# Shaping a minibinder against an L7Ae-family ribosomal protein

The target is an L7Ae/L30e/S12e/Gadd45 family ribosomal protein from Bacillota.

Target sequence: MVNKIYSMIGIANRAGYLKVGETACVNAIKKNKAKIVLIADDASFNTKKKFVNMCNSKNIAFKIFGKKDEIGYSIGKSSISILAVCNNEFLNGFLKLFDGVSPENN

Starting binder sequence: SKEVVRKIIQEVARALLEAPDDPEAWEEAIQRVVAELVRRGVSPEDIREAVRLVREDMERLLEIFEEEEEEEEEEQ

Modelled complex:
Amino acid sequence: MVNKIYSMIGIANRAGYLKVGETACVNAIKKNKAKIVLIADDASFNTKKKFVNMCNSKNIAFKIFGKKDEIGYSIGKSSISILAVCNNEFLNGFLKLFDGVSPENN
Amino acid sequence: SKEVVRKIIQEVARALLEAPDDPEAWEEAIQRVVAELVRRGVSPEDIREAVRLVREDMERLLEIFEEEEEEEEEEQ
Repeated sequence: MVNKIYSMIGIANRAGYLKVGETACVNAIKKNKAKIVLIADDASFNTKKKFVNMCNSKNIAFKIFGKKDEIGYSIGKSSISILAVCNNEFLNGFLKLFDGVSPENN
Repeated sequence: SKEVVRKIIQEVARALLEAPDDPEAWEEAIQRVVAELVRRGVSPEDIREAVRLVREDMERLLEIFEEEEEEEEEEQ
């Protein structure tokens, strides 16, 4: 189950469904393109607080999941603390993967 | 083309999300999408590239997490 989440992150990135990194995610949230924001479990407190507050302000769902090194690896980068899913159809199937991992905050 | 490859990956992603969490089910899902794309006349080169990229992501993550390989059970 956990491996499928990381695999689907990699595949979603190739499909063009993701915005990756803080700058891209801030823009996606501000433009209402972000459907869900994924925040690494080991992201800094300040990063988590920033994105949780932004998501709550915009009424955008978020999940806290994974390690930033593993998230980065799944998309061919070194370390990624934050990403946004920007496609509704993908989002619906993706969210089901979290049912057995973390009862999420929203 | 890159756009066609990306669209193929989108179709594969949808099928994988619907599939049971089982490598054999994932392979069946990929092959079902491939068969439909072939039937629709989609470029074989684009199909191969899309499938290669999807499998690369799946295999790379399996290496990290040390999951048991289904293929080892079929090998000697």

Nothing here was measured: the structures were predicted by computer, and the effect of each swap was inferred from those predictions.

## Polar contacts and the target's I11

The binder bearing R14K, in its helix 1, was predicted to engage the target about as tightly as its parent, the starting design. The binder's R14 had packed against the target's E89 and formed a salt bridge with it. Lysine kept the positive charge but only grazed E89, which suggests that this bridge contributed little. The parent, always the best design so far, stayed unchanged.

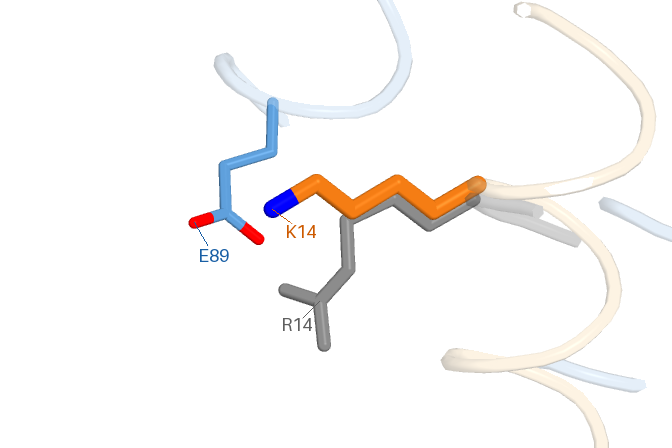
R14K beside the target's E89, with the old side chain in gray, the new one in orange and target residues in blue. Each close-up shows one of several predicted models, with close polar atoms joined by dashes; the discussion ignores those that don't recur across predictions.

The next mutant, V54T in helix 3, was a large regression in predicted binding and was dropped. The binder's V54 had rested against the target's I11, pairing two hydrophobic side chains. Threonine has nearly the same shape but puts a hydroxyl in place of a methyl. The mutant could not be placed reliably on the target, so there were no new contacts to explain why so small a change cost so much in this parent.

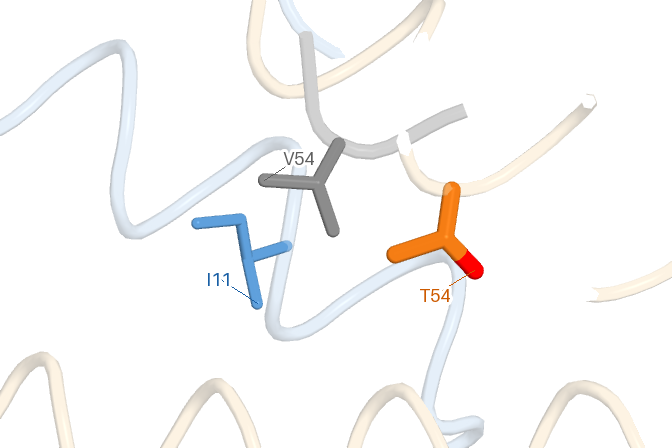
V54T with the target's I11.

With D21A introduced into the loop after helix 1, predicted affinity held roughly steady. The binder's D21 had hydrogen-bonded to the backbone of the target's M1 and packed against K4. Alanine lost the bond but lay against the target's V2 and K4. Other contacts shifted too: the binder's L16, for example, traded the target's M8 for I11. The hydrogen bond appeared dispensable, but the swap offered no gain and was not kept.

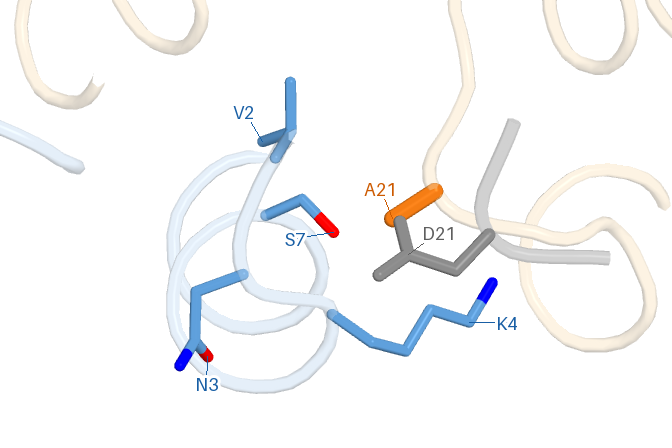
D21A with the target's V2, N3, K4 and S7, the old binder laid onto the new pose.

The binder carrying Q10M, in helix 1, was predicted to hold the target far less tightly than the parent. The binder's Q10 had hydrogen-bonded to the backbone of the target's A15 while packing against A15 and Y17. Methionine is similar in length but has no amide to donate that bond, a plausible reason for the loss. No trustworthy arrangement of the complex emerged to confirm this, and Q10 stayed.

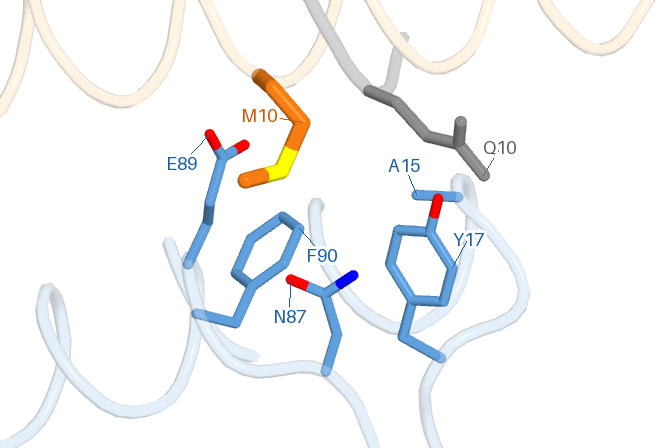
Q10M with the target's A15, Y17, N87, E89 and F90.

## Bulky side chains of helices 2 and 3

L53F, in helix 3, marked a steep step down in predicted binding and was discarded. The binder's L53 had packed against the target's R14, whose side chain offers a hydrocarbon stretch beneath its charged tip. Phenylalanine is also hydrophobic, though larger and flatter. The model found no dependable pose for this mutant, leaving the cause unexplained.

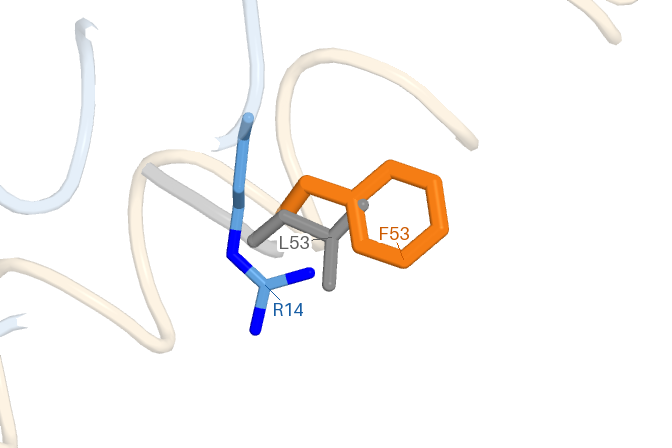
L53F with the target's R14.

With F65Y introduced further along helix 3, predicted affinity fell. The binder's F65 had lain against the target's N3, Y6 and E70. Tyrosine made no consistent contact with the target, and the binder's L61 also lost touch with the target's S74. The added hydroxyl may have been hard to accommodate where the ring had sat, loosening this end of the helix. The parent kept F65.

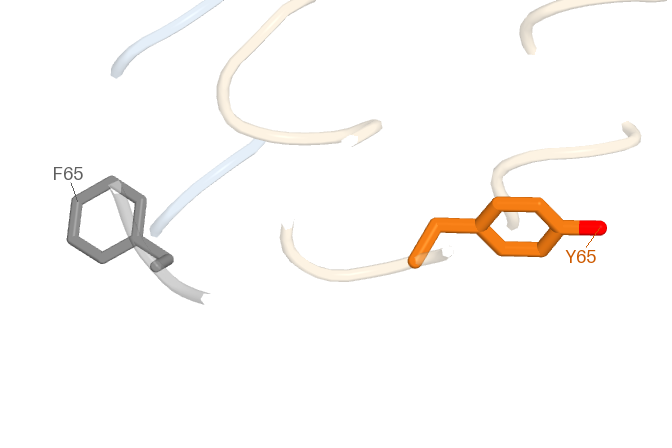
F65Y, with the old binder laid onto the new pose and no target residue near enough to be drawn.

The binder bearing L61G, also in helix 3, was predicted to engage the target far more tightly than the parent. The binder's L61 had packed against the target's Y6, S7 and S74, whereas glycine only brushed N3, Y6 and S7. The gains came from its neighbors on the binder. The backbone of M58 formed a hydrogen bond to the target's S7, E63 formed one to the target's Y73, and I64 reached the target's Y6. Meanwhile, the binder's R60 gave up its bond to the backbone of the target's S74.

Glycine usually destabilizes a helix, but here the leucine may have been a spacer whose removal let the helix settle against the target. This mutant became the parent.

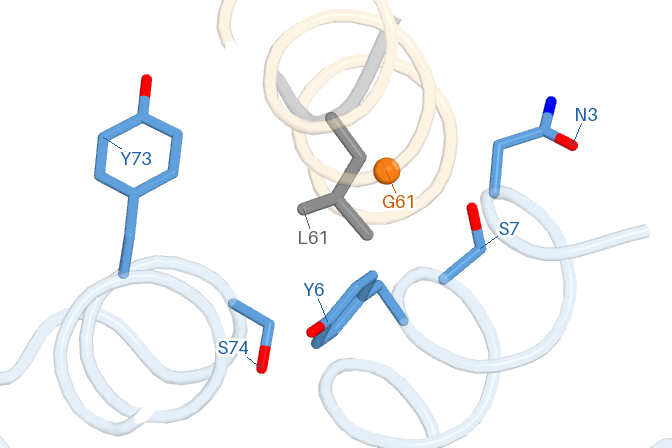
L61G with the target's N3, Y6, S7, Y73 and S74.

W26M, in helix 2, was a predicted improvement on that new parent. Both tryptophan and methionine packed against the target's K4, so the contacts alone did not explain the gain. A slimmer, more flexible side chain may fit the lysine's hydrocarbon stem better than a rigid double ring. The swap was carried forward, giving a parent with both L61G and W26M.

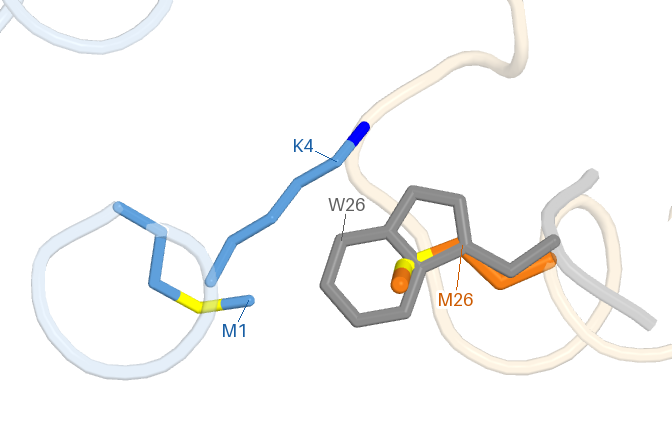
W26M with the target's M1 and K4.

With F65G introduced, predicted affinity stayed about level. In this parent the binder's F65 packed only against the target's N3, and glycine retained just a glancing contact there. The ring apparently contributed little by this stage. That a side chain can be removed does not mean any replacement will do, as F65Y had shown in the starting design. F65 was retained.

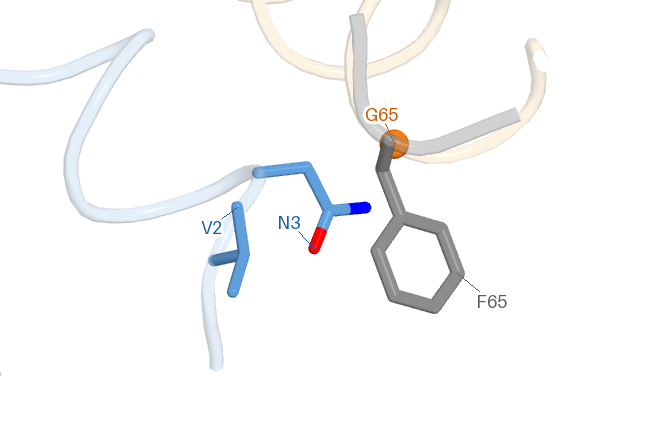
F65G with the target's V2 and N3.

The binder with L53Y was expected to bind about as tightly as the parent, and the swap was not adopted. Tyrosine packed against the target's R14 just as leucine had. An aromatic ring could therefore fit here, so bulk alone is a poor explanation for the L53F result. The hydroxyl might suit the arginine's polar surroundings, but the parent had changed too, and the two effects could not be separated.

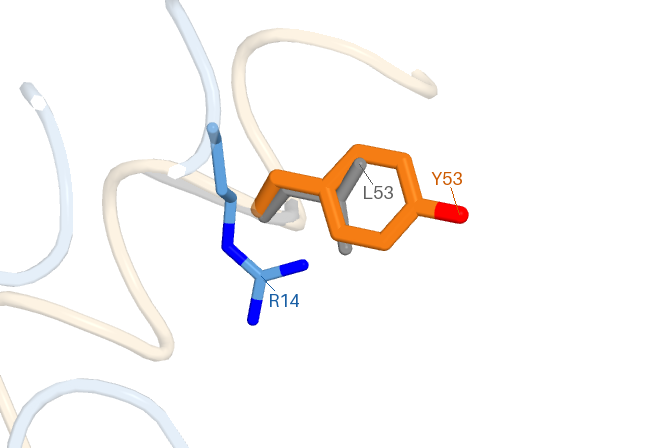
L53Y with the target's R14.

## Polar positions along the interface

Q10Y, back in helix 1, was a regression in predicted binding. Tyrosine kept the packing against the target's Y17, reached F90 and hydrogen-bonded to E89. The binder's A13 and R14 also gained packing against the target's F90 and E89, respectively. None of this made up for the change, which removed glutamine's packing and backbone hydrogen bond at the target's A15. Since methionine could not supply that bond either, it probably mattered more than the added contacts. Q10 stayed.

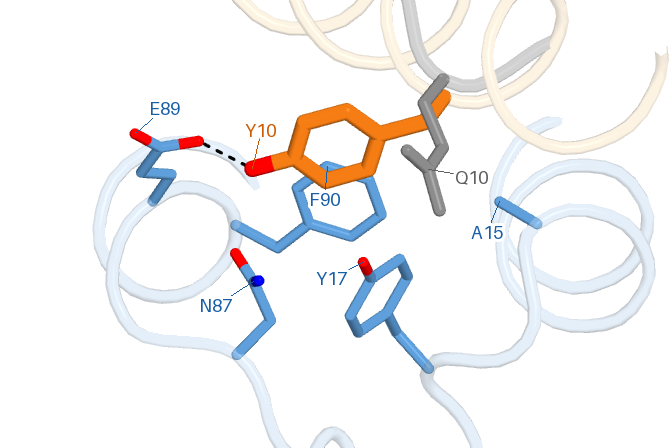
Q10Y with the target's A15, Y17, N87, E89 and F90.

When D21A was introduced into the current parent, predicted affinity again held steady. Alanine preserved the packing against the target's M1 and K4 but lost the bond to the M1 backbone. Elsewhere, the binder's Q10 gained a hydrogen bond to the target's Y17, and its A13 and R14 gained packing against the target's F90 and E89. Two different parents had now tolerated losing the aspartate, though the swap was again left behind.

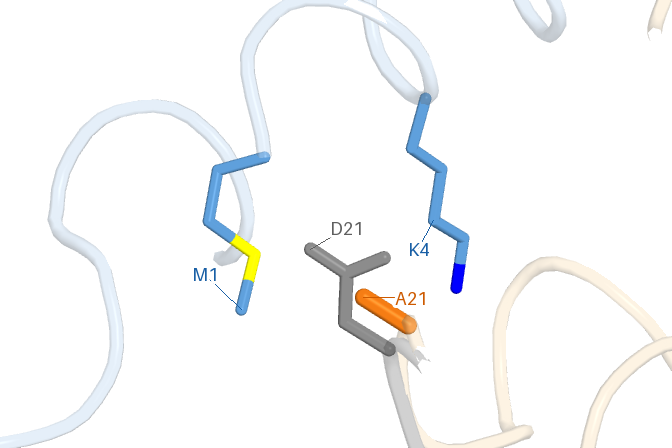
D21A with the target's M1 and K4.

The binder bearing E71R, near the end of helix 3, was predicted to engage the target about as well as the parent. The binder's glutamate had only skimmed the target's K67, and arginine skimmed the target's K67 and E70. Reversing a charge probably mattered little because the position lay at the fringe, where water screens such interactions. The parent was unchanged.

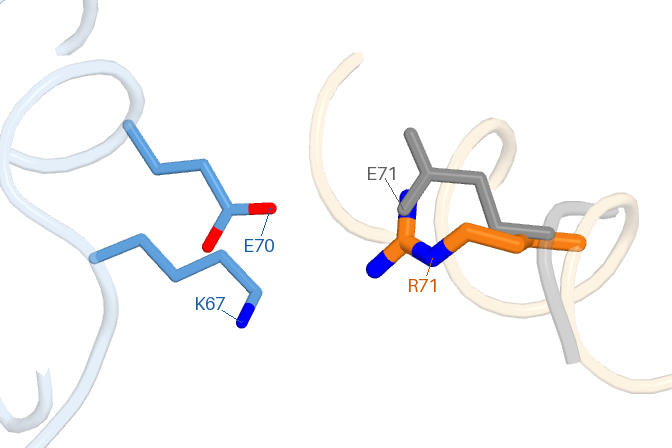
E71R with the target's K67 and E70.

## Around the target's M8 and I11

L16H, in helix 1, was a severe setback in predicted binding and was rejected. The binder's L16 had packed against the target's M8 while its backbone hydrogen-bonded to the target's K4. Histidine could in principle keep a backbone bond, but its polar ring is a poorer partner for methionine. Lost hydrophobic packing is a reasonable inference, although the mutant gave no reliable complex to inspect.

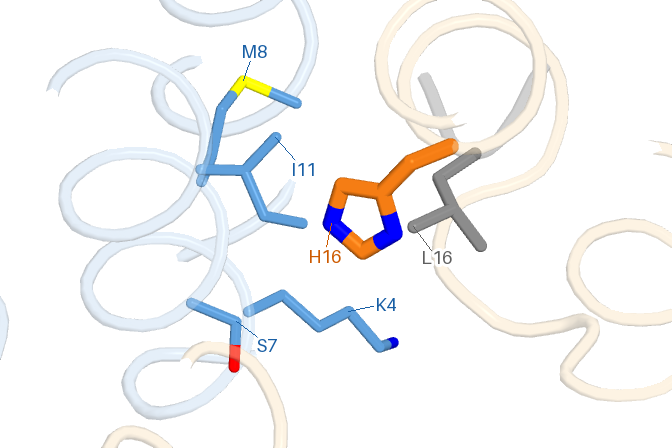
L16H with the target's K4, S7, M8 and I11.

With L17M introduced next door, predicted affinity was essentially unchanged. The binder's L17 had occupied a hydrophobic patch formed by the target's M8, F90, G93 and L97. Methionine kept all of these and reached the target's F94, while the binder's A13 picked up F90. Either nonpolar side chain seemed to cover the patch adequately, and leucine remained.

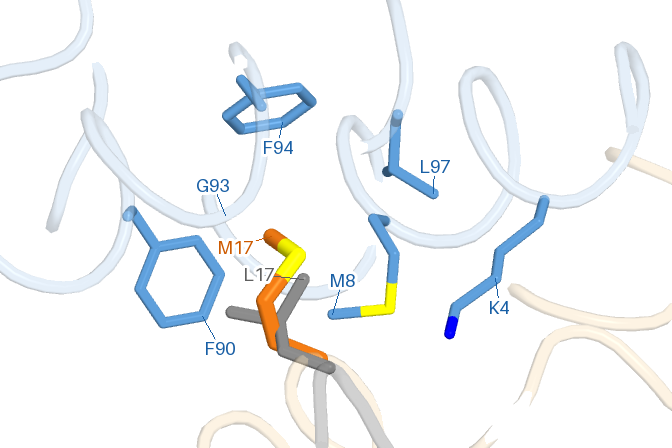
L17M with the target's K4, M8, F90, G93, F94 and L97.

The binder carrying V54T was this time predicted to bind about as tightly as the parent, and it was not taken forward. Threonine packed against the target's I11 as valine had. The same swap had been very costly in the starting design. Perhaps the interface with L61G and W26M could absorb a small insult, though the contacts did not establish why. A swap's outcome can depend on the sequence around it.

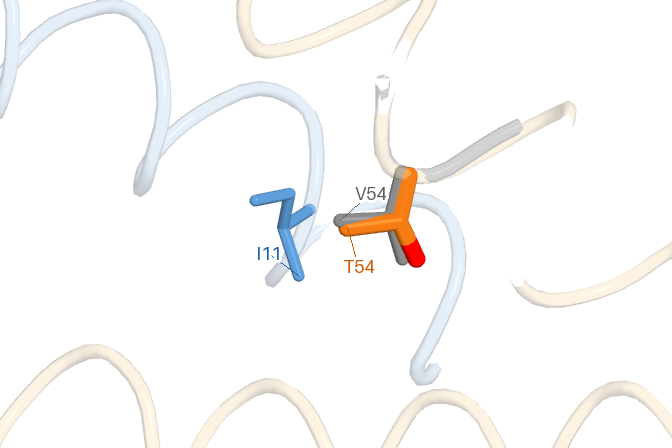
V54T with the target's I11.

L17D was a step backward in predicted binding. Aspartate still touched the target's F90 and G93 and made hydrogen bonds to the backbone of G93 and F94, but it lost leucine's packing against M8 and L97. A short, charged side chain covers less of a greasy surface and is costly to strip of water. Together with the tolerance for methionine, this suggested a need for nonpolar bulk. L17 stayed.

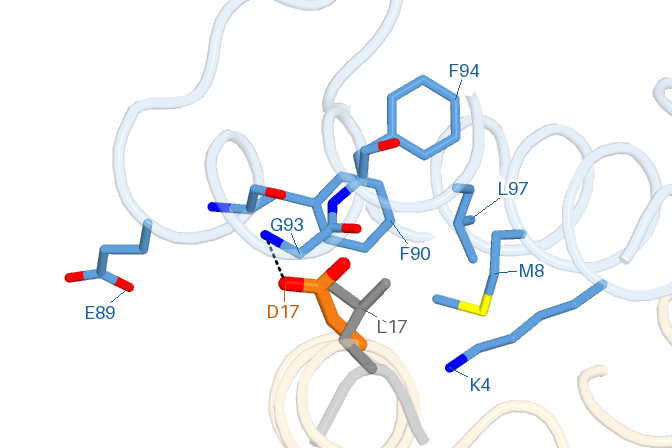
L17D with the target's K4, M8, E89, F90, G93, F94 and L97.

With D57S introduced into helix 3, predicted affinity remained about the same. The binder's D57 had packed against the target's G10, I11 and R14 and formed a salt bridge with that arginine. Serine kept only the G10 and I11 contacts, while the binder's own R14 regained packing against the target's E89. The lost bridge may have been redundant, since the binder's E56 also paired with the target's R14. The swap was not kept.

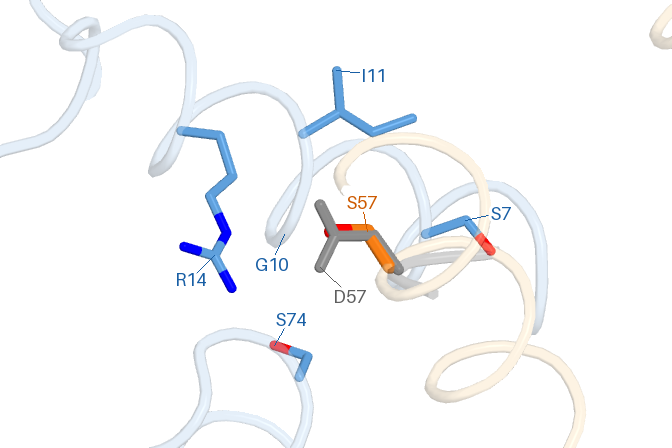
D57S with the target's S7, G10, I11, R14 and S74.

## What the target wants from a binder

The best design overall carried L61G and W26M. It was predicted to bind far better than the starting design, with a confidently modelled interface.

Final binder sequence: SKEVVRKIIQEVARALLEAPDDPEAMEEAIQRVVAELVRRGVSPEDIREAVRLVREDMERGLEIFEEEEEEEEEEQ

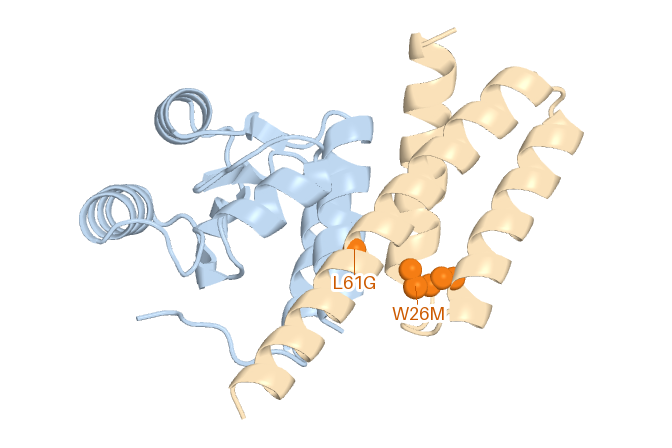
The final complex, with the target in pale blue, the binder in pale orange and the side chains that differ from the start as orange spheres.

On the binder's helix 1, the predictions favor glutamine at position 10, bonded to the backbone of the target's A15, and leucine at 16 against the target's M8. Position 17 needs a nonpolar side chain, leucine or methionine, over the target's M8, F90, G93 and L97. On helix 2, methionine is preferred to tryptophan at 26, beside the target's K4.

On helix 3, the predictions favor glycine over leucine at 61, apparently leaving room for the binder's M58, E63 and I64 to meet the target's S7, Y73 and Y6. Leucine at 53 and valine at 54 are the safest partners for the target's R14 and I11, although tyrosine and threonine, respectively, were tolerated in the improved parent. The binder's positions 14, 21, 57 and 71 each accepted a swap, as did 65 with glycine, and no salt bridge tested proved essential on its own.

The predictions argue against giving up the amide at binder position 10, or putting histidine at 16 or aspartate at 17. Phenylalanine at 53 and tyrosine at 65 also warrant caution, though both were tried only in the starting design. Overall, this target appears to reward nonpolar cover, a well-placed hydrogen bond to its backbone and room for helix 3 to settle, more than it rewards extra contacts.